# Mutating a nanobody against a Flavobacteriales DUF721 domain-containing protein

Target sequence (possibly a single domain of the protein): MKRINETSSIKEVLNSFFNQKQINQGVVNSKIGIAWKKTAGNQLSKYTKDIYLKKNTLFIRVSNPMLKEEISYSKKKIIELINSELEKDIVEKIVLL

Starting nanobody (VHH): QVQLQESGGGLVQAGGSLRLSCAASGSTSGILMMDWDRQAPGKQRELVATIFSNGRTKYADSVKGRFTISRDNAKNTVYLQMNSLKPEDTAVYYCNAFKDLGALGFRDYWGQGTQVTVSS

The site on the target was mostly helical. One part ran from Trp36 to Tyr47 and included the loop residue Gly41. The other ran from Leu67 to Glu85, mixing hydrophobic side chains such as Ile78 and Leu81 with polar and charged ones such as Ser74, Lys77, Glu80 and Ser84, and continued into a loop at Glu87 and Asp89.

Nothing here was tested at the bench: all structures and all effects on binding are computational predictions. Residues are numbered sequentially along each chain, with no antibody numbering scheme. Each round was built on and compared with the current lead, meaning the best design up to that point.

## Round 1: Arg56Ile

Arg56, in the binder's CDR2, lay against the target's Ser84 and Glu87. Swapping in isoleucine was predicted to leave the nanobody about as good a binder as before, and the starting design stayed the lead.

Ile56 only grazed the target's Lys93, and the nanobody docked in a different pose. The tie therefore compared two arrangements, and did not show that isoleucine could do the arginine's job in the original one.

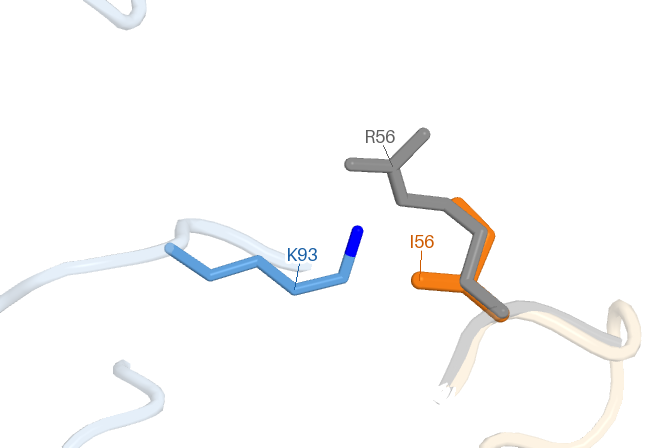
Arg56Ile near the target's Lys93, with the old binder laid onto the new pose; in the close-ups the old side chain is gray, the new one orange and target residues blue. The close-ups each come from a single predicted structure, whose polar contacts are dashed; only those that persist from model to model count as bonds in the text.

## Round 2: Phe52Asn

The binder's Phe52, also in CDR2, packed against Glu80, Leu81 and Ser84 on the target. With Phe52Asn, the modelled association seemed to deteriorate, so the mutation was dropped.

The variant could not be placed reliably on the target. A small polar amide is probably a poor substitute for a ring that covers a leucine and the neighboring helix surface.

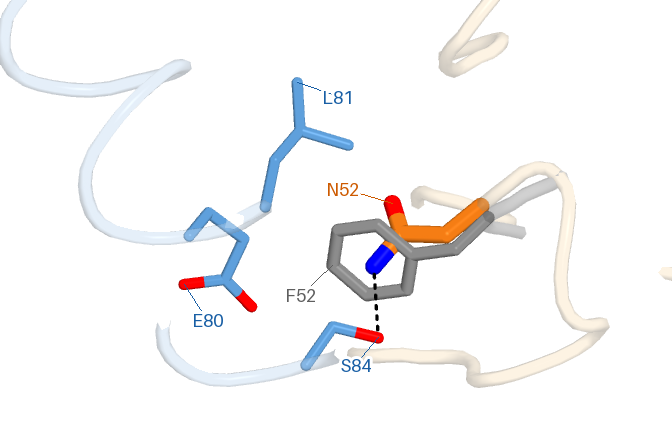
Phe52Asn with the target's Glu80, Leu81 and Ser84.

## Round 3: Asp108Leu

Asp108, in the binder's CDR3, formed a salt bridge with the target's Lys77. The computed verdict on Asp108Leu was sharply reduced binding, and the lead did not change.

No trustworthy pose emerged. Leucine has roughly the shape of aspartate but no charge, so it likely left a hydrophobic group beside a lysine that needed polar partners. The binder's other salt bridge to Lys77, from Asp35, apparently could not compensate.

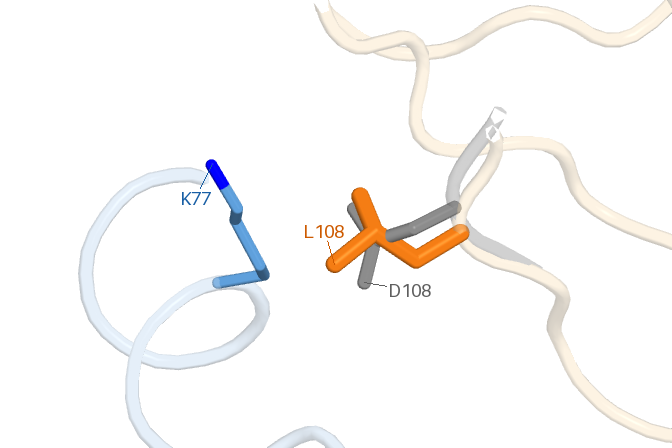
Asp108Leu with the target's Lys77.

## Round 4: Phe52Gly

This mutation removed the binder's Phe52 side chain, which had rested on the target's Glu80, Leu81 and Ser84. Swapping in glycine was predicted to make a weaker binder, and it was not kept.

The docking was again uncertain. Since glycine adds no polar side chain, the simplest explanation for both this result and the asparagine one was the loss of the ring's packing.

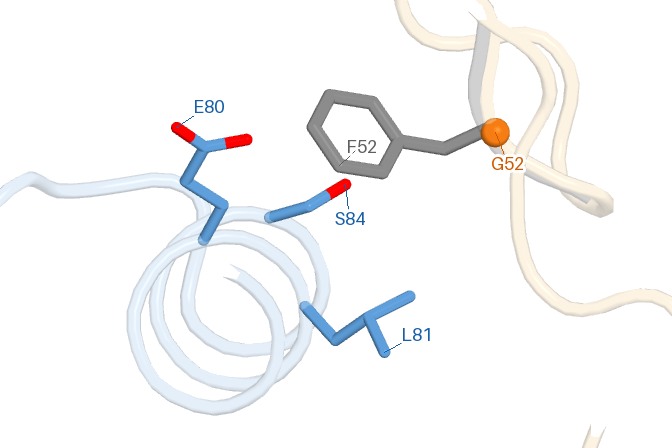
Phe52Gly laid onto the earlier design's pose, with the target's Glu80, Leu81 and Ser84.

## Round 5: Asn96Gly

Asn96, at the base of the binder's CDR3, hydrogen-bonded to the target's Lys77. With Asn96Gly, the predicted association seemed to hold, though without a gain the lead kept its asparagine.

Gly96 made no consistent contact with the target. The hydrogen bond thus looked dispensable, perhaps because the binder's Asp35 and Asp108 already supplied the lysine with charged partners.

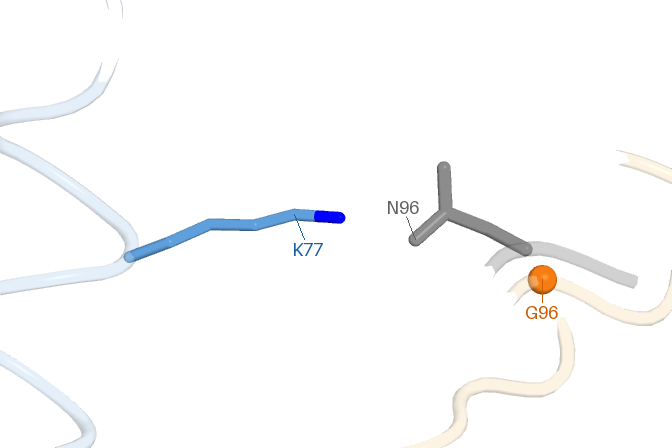
Asn96Gly with the target's Lys77.

## Round 6: Met33Trp

Met33, in the binder's CDR1, packed against the target's Lys77 and Leu81. The predicted verdict on Met33Trp was much poorer binding, so methionine stayed.

The complex had no well-defined arrangement. Methionine is slim and flexible enough to fit along a lysine's carbon chain and a leucine, whereas a rigid indole may simply have been too big for that space.

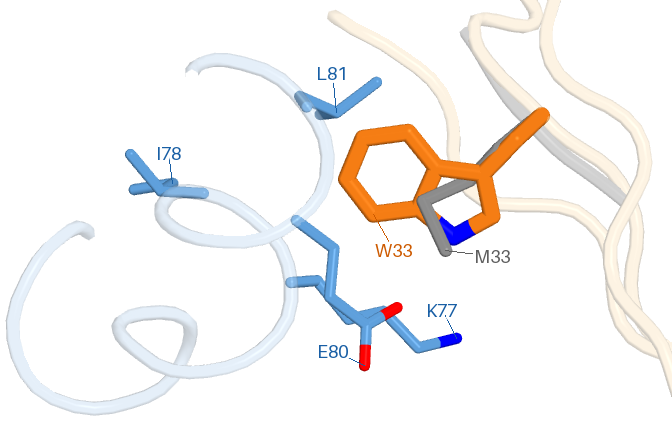
Met33Trp laid onto the earlier design's pose, with the target's Lys77, Ile78, Glu80 and Leu81.

## Round 7: Phe98Arg

The binder's Phe98, in CDR3, lay across the target's Ser74, Lys77 and Leu81, which line one face of a helix. Swapping in arginine was expected to leave a far weaker binder, and the mutation was discarded.

No reliable binding mode was found. Losing the aromatic surface was the likely problem, and a positive charge next to Lys77 may have added to it.

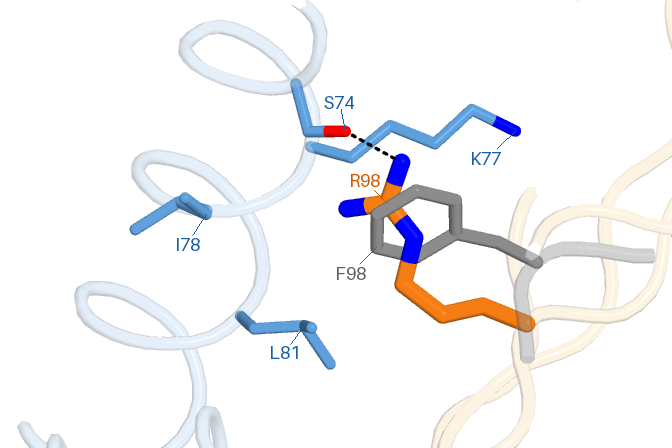
Phe98Arg with the target's Ser74, Lys77, Ile78 and Leu81.

## Round 8: Phe52Ile

Here an aliphatic side chain replaced the binder's Phe52 ring over the target's Glu80, Leu81 and Ser84. With Phe52Ile, the computed association seemed to deteriorate badly, and the lead stood.

This variant also lacked a dependable pose. Taken with asparagine and glycine, it suggested that the position needed a broad, flat side chain and that hydrophobicity alone was insufficient. The contacts did not explain why isoleucine fared worst of the three.

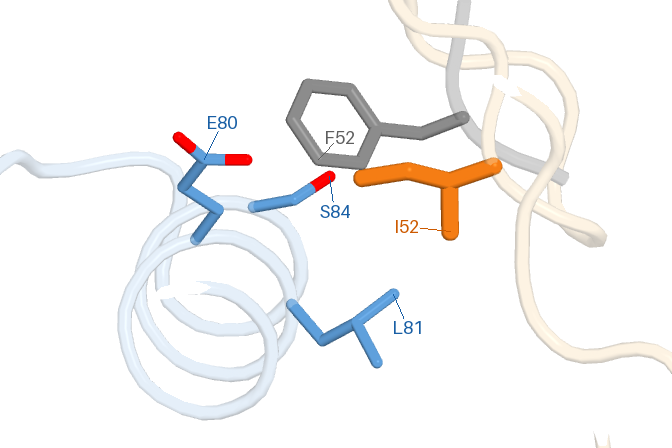
Phe52Ile with the target's Glu80, Leu81 and Ser84.

## Round 9: Phe98Ile

Isoleucine next replaced the binder's Phe98, the ring spanning the target's Ser74, Lys77 and Leu81. The modelled verdict was greatly reduced binding, so Phe98 remained.

The nanobody's placement was unresolved. Isoleucine is uncharged, so repulsion from Lys77 could not be the whole story at this position. A shorter, branched side chain probably could not cover the same length of helix.

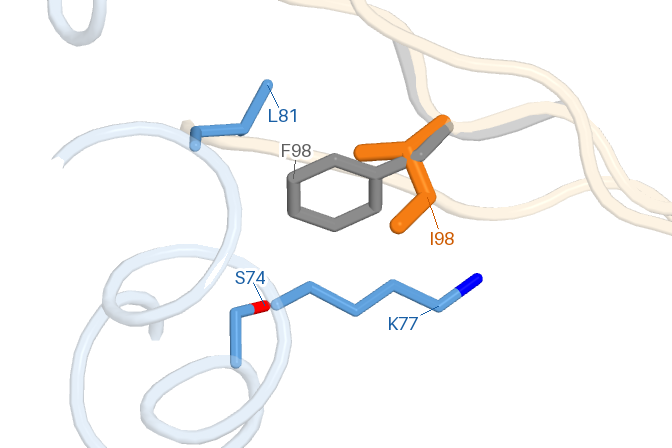
Phe98Ile laid onto the earlier design's pose, with the target's Ser74, Lys77 and Leu81.

## Round 10: Arg56Tyr

This round returned to the binder's Arg56 and its contacts with the target's Ser84 and Glu87. Swapping in tyrosine was predicted to give a much weaker binder, and it was set aside.

There was no convincing pose to inspect. Isoleucine had also removed the positive charge without a net penalty, so charge loss alone was an incomplete explanation. The stiff ring may have suited neither the original arrangement nor the one the isoleucine variant adopted.

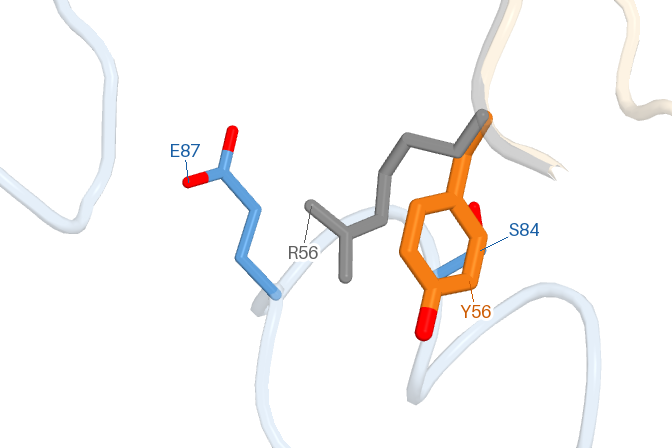
Arg56Tyr laid onto the earlier design's pose, with the target's Ser84 and Glu87.

## Round 11: Phe98Gln

Glutamine put a neutral, polar side chain where the binder's Phe98 had met the target's Ser74, Lys77 and Leu81. With Phe98Gln, the predicted association seemed to fall off steeply, leaving the starting design as the current lead.

The docking was once more unreliable. Charged, aliphatic and polar replacements had now all done badly, which pointed to the phenylalanine ring itself as the important feature.

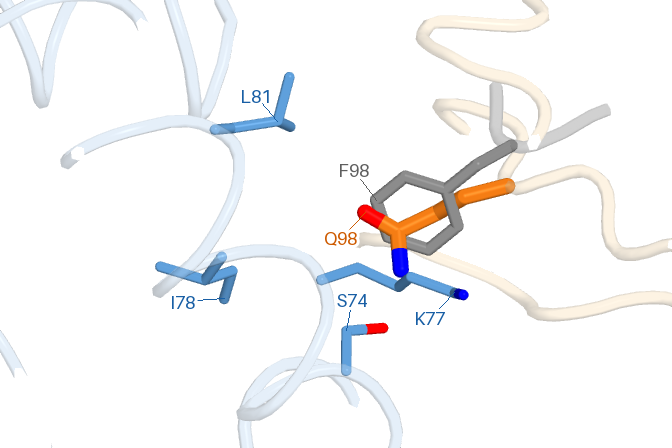
Phe98Gln with the target's Ser74, Lys77, Ile78 and Leu81.

## Round 12: Asp100Glu

Asp100, in the binder's CDR3, only brushed the target's Thr39, Ala40 and Gly41. The computed verdict on Asp100Glu was greatly improved binding, and this variant became the current lead.

Glu100 itself still made only glancing contact with Thr39 and Ala40, but the binder's Leu32 in CDR1 gained packing against Thr39. The extra methylene may have let the loops settle more closely on this side of the site. The contacts did not really account for so large an effect.

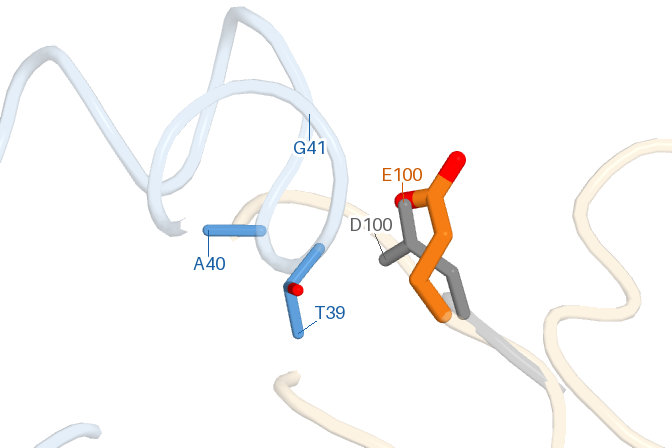
Asp100Glu with the target's Thr39, Ala40 and Gly41.

## Round 13: Gly102Ser, Phe106Trp and Asp108Gly

Three residues in the binder's CDR3 changed together. Gly102 had skimmed the target's Gln43, Leu44 and Leu67. Phe106 had packed against Thr39, Leu44, Ser74 and Ile78, and Asp108 had both packed against Lys77 and formed a salt bridge with it. Swapping in all three mutations was predicted to leave a weaker binder, so none was carried forward.

Ser102 made only faint contact with Gln43. Trp106 reached the target's Trp36, Ala40, Leu44, Glu70, Ile71 and Ile78, and hydrogen-bonded to the Thr39 backbone. However, Gly108 had no lasting contact, and the binder's Leu32 lost its packing on Thr39.

The missing salt bridge was a plausible cause, given round 3, but no mutation was isolated here. The tryptophan's extensive contacts were not enough to rescue the combination.

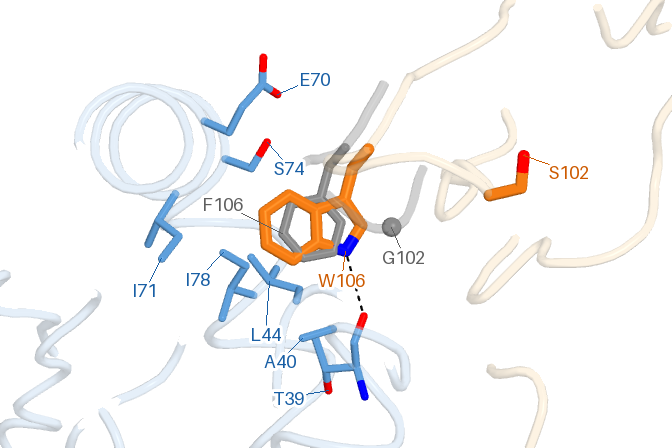
Phe106Trp and Gly102Ser with the target's Thr39, Ala40, Leu44, Glu70, Ile71, Ser74 and Ile78.

## Round 14: Asn96Val

In the current lead, the binder's Asn96 still hydrogen-bonded to the target's Lys77. With Asn96Val, the modelled association seemed to weaken, and asparagine was retained.

Val96 hardly reached the lysine. Glycine had given up the same hydrogen bond at no clear cost, albeit in the starting design, so the trouble more likely lay in what valine added. A branched, nonpolar group may sit poorly beside this cluster of charges.

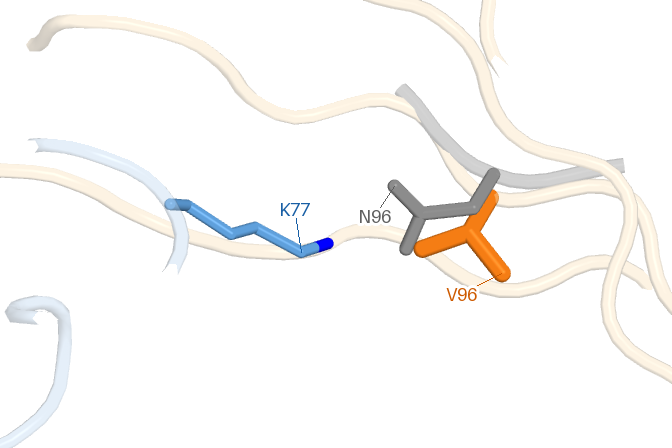
Asn96Val with the target's Lys77.

## Round 15: Ala103Leu

Ala103, in the middle of the binder's CDR3, rested against the target's Tyr47 in the current lead. The predicted verdict on Ala103Leu was improved binding, and the new lead carried both Glu100 and Leu103.

Leu103 packed against Gln43, Tyr47 and Leu67, with a backbone hydrogen bond to Gln43. The larger side chain probably covered hydrophobic surface that alanine's methyl group could not reach.

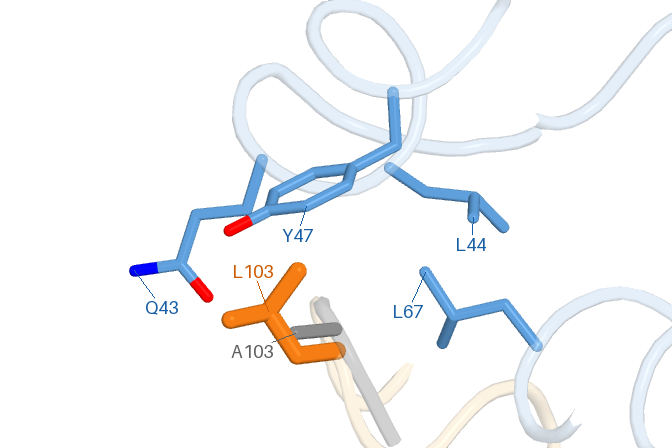
Ala103Leu with the target's Gln43, Leu44, Tyr47 and Leu67.

## Round 16: Glu100Met, Leu104Ser and Phe106Tyr

The binder's Glu100 had lightly touched the target's Thr39, Ala40 and Gly41, and its Leu104 had just reached Leu67 and Glu70. Its Phe106 had packed against Thr39, Leu44, Ser74 and Ile78. Swapping in these three CDR3 mutations was predicted to give a stronger binder, and all were kept.

Met100 packed against Gly41, while Ser104 only grazed Glu70. Tyr106 preserved the ring's packing on Leu44, Ser74 and Ile78 and added a hydrogen bond to the Thr39 backbone.

Each change made chemical sense: methionine can lie on the exposed surface at a glycine, serine replaced a little-used hydrophobic group, and tyrosine offers a hydroxyl. Because they arrived together, the gain could not be assigned to any one.

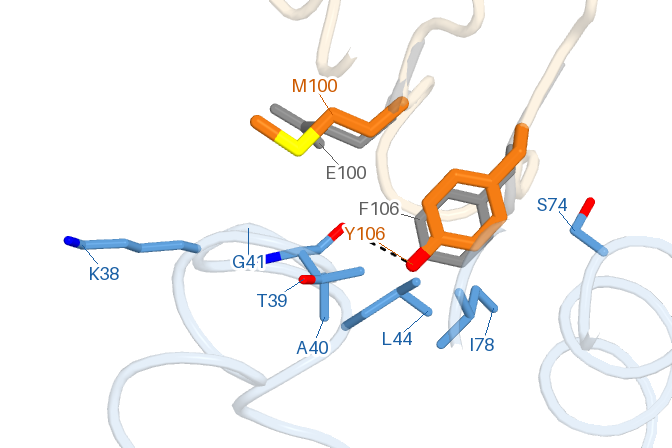
Phe106Tyr and Glu100Met with the target's Lys38, Thr39, Ala40, Gly41, Leu44, Ser74 and Ile78.

## The best design

The round 16 variant was the best overall: QVQLQESGGGLVQAGGSLRLSCAASGSTSGILMMDWDRQAPGKQRELVATIFSNGRTKYADSVKGRFTISRDNAKNTVYLQMNSLKPEDTAVYYCNAFKMLGLSGYRDYWGQGTQVTVSS

It differed from the start by Asp100Met, Ala103Leu, Leu104Ser and Phe106Tyr, all in CDR3. It was predicted to bind far better than the starting nanobody, and its interface was modelled with confidence.

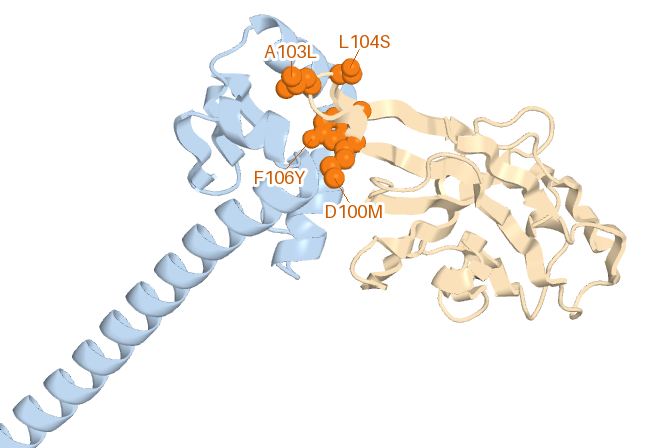
The whole final complex, with the target pale blue, the binder pale orange and the side chains that differ from the start as orange spheres.

## What this target wants from a binder

The predictions favored keeping a core around the target's Lys77 and Leu81: phenylalanine at binder positions 52 and 98, a slim hydrophobic methionine at 33, and aspartate at 108 for the salt bridge. The binder's Asp35 also paired with Lys77, its Leu32 packed on Thr39 and Leu81, and its Asn54 hydrogen-bonded to Ser84 and Glu85, though these three were never varied.

The predicted gains came from CDR3, where it faced the target's Thr39 to Tyr47 stretch and Leu67. Leucine was favored at binder position 103. At 100, glutamate did much better than aspartate, yet a negative charge seemed unnecessary, since the best design had methionine. Position 106 held an aromatic ring against the target's Leu44 and Ile78 throughout, with tyrosine there and serine at 104 supported only in combination with Met100.

The predictions argued against non-aromatic residues at binder positions 52 and 98, tryptophan at 33, tyrosine in place of Arg56, and nonpolar branched side chains at 96 or 108 next to the target's Lys77.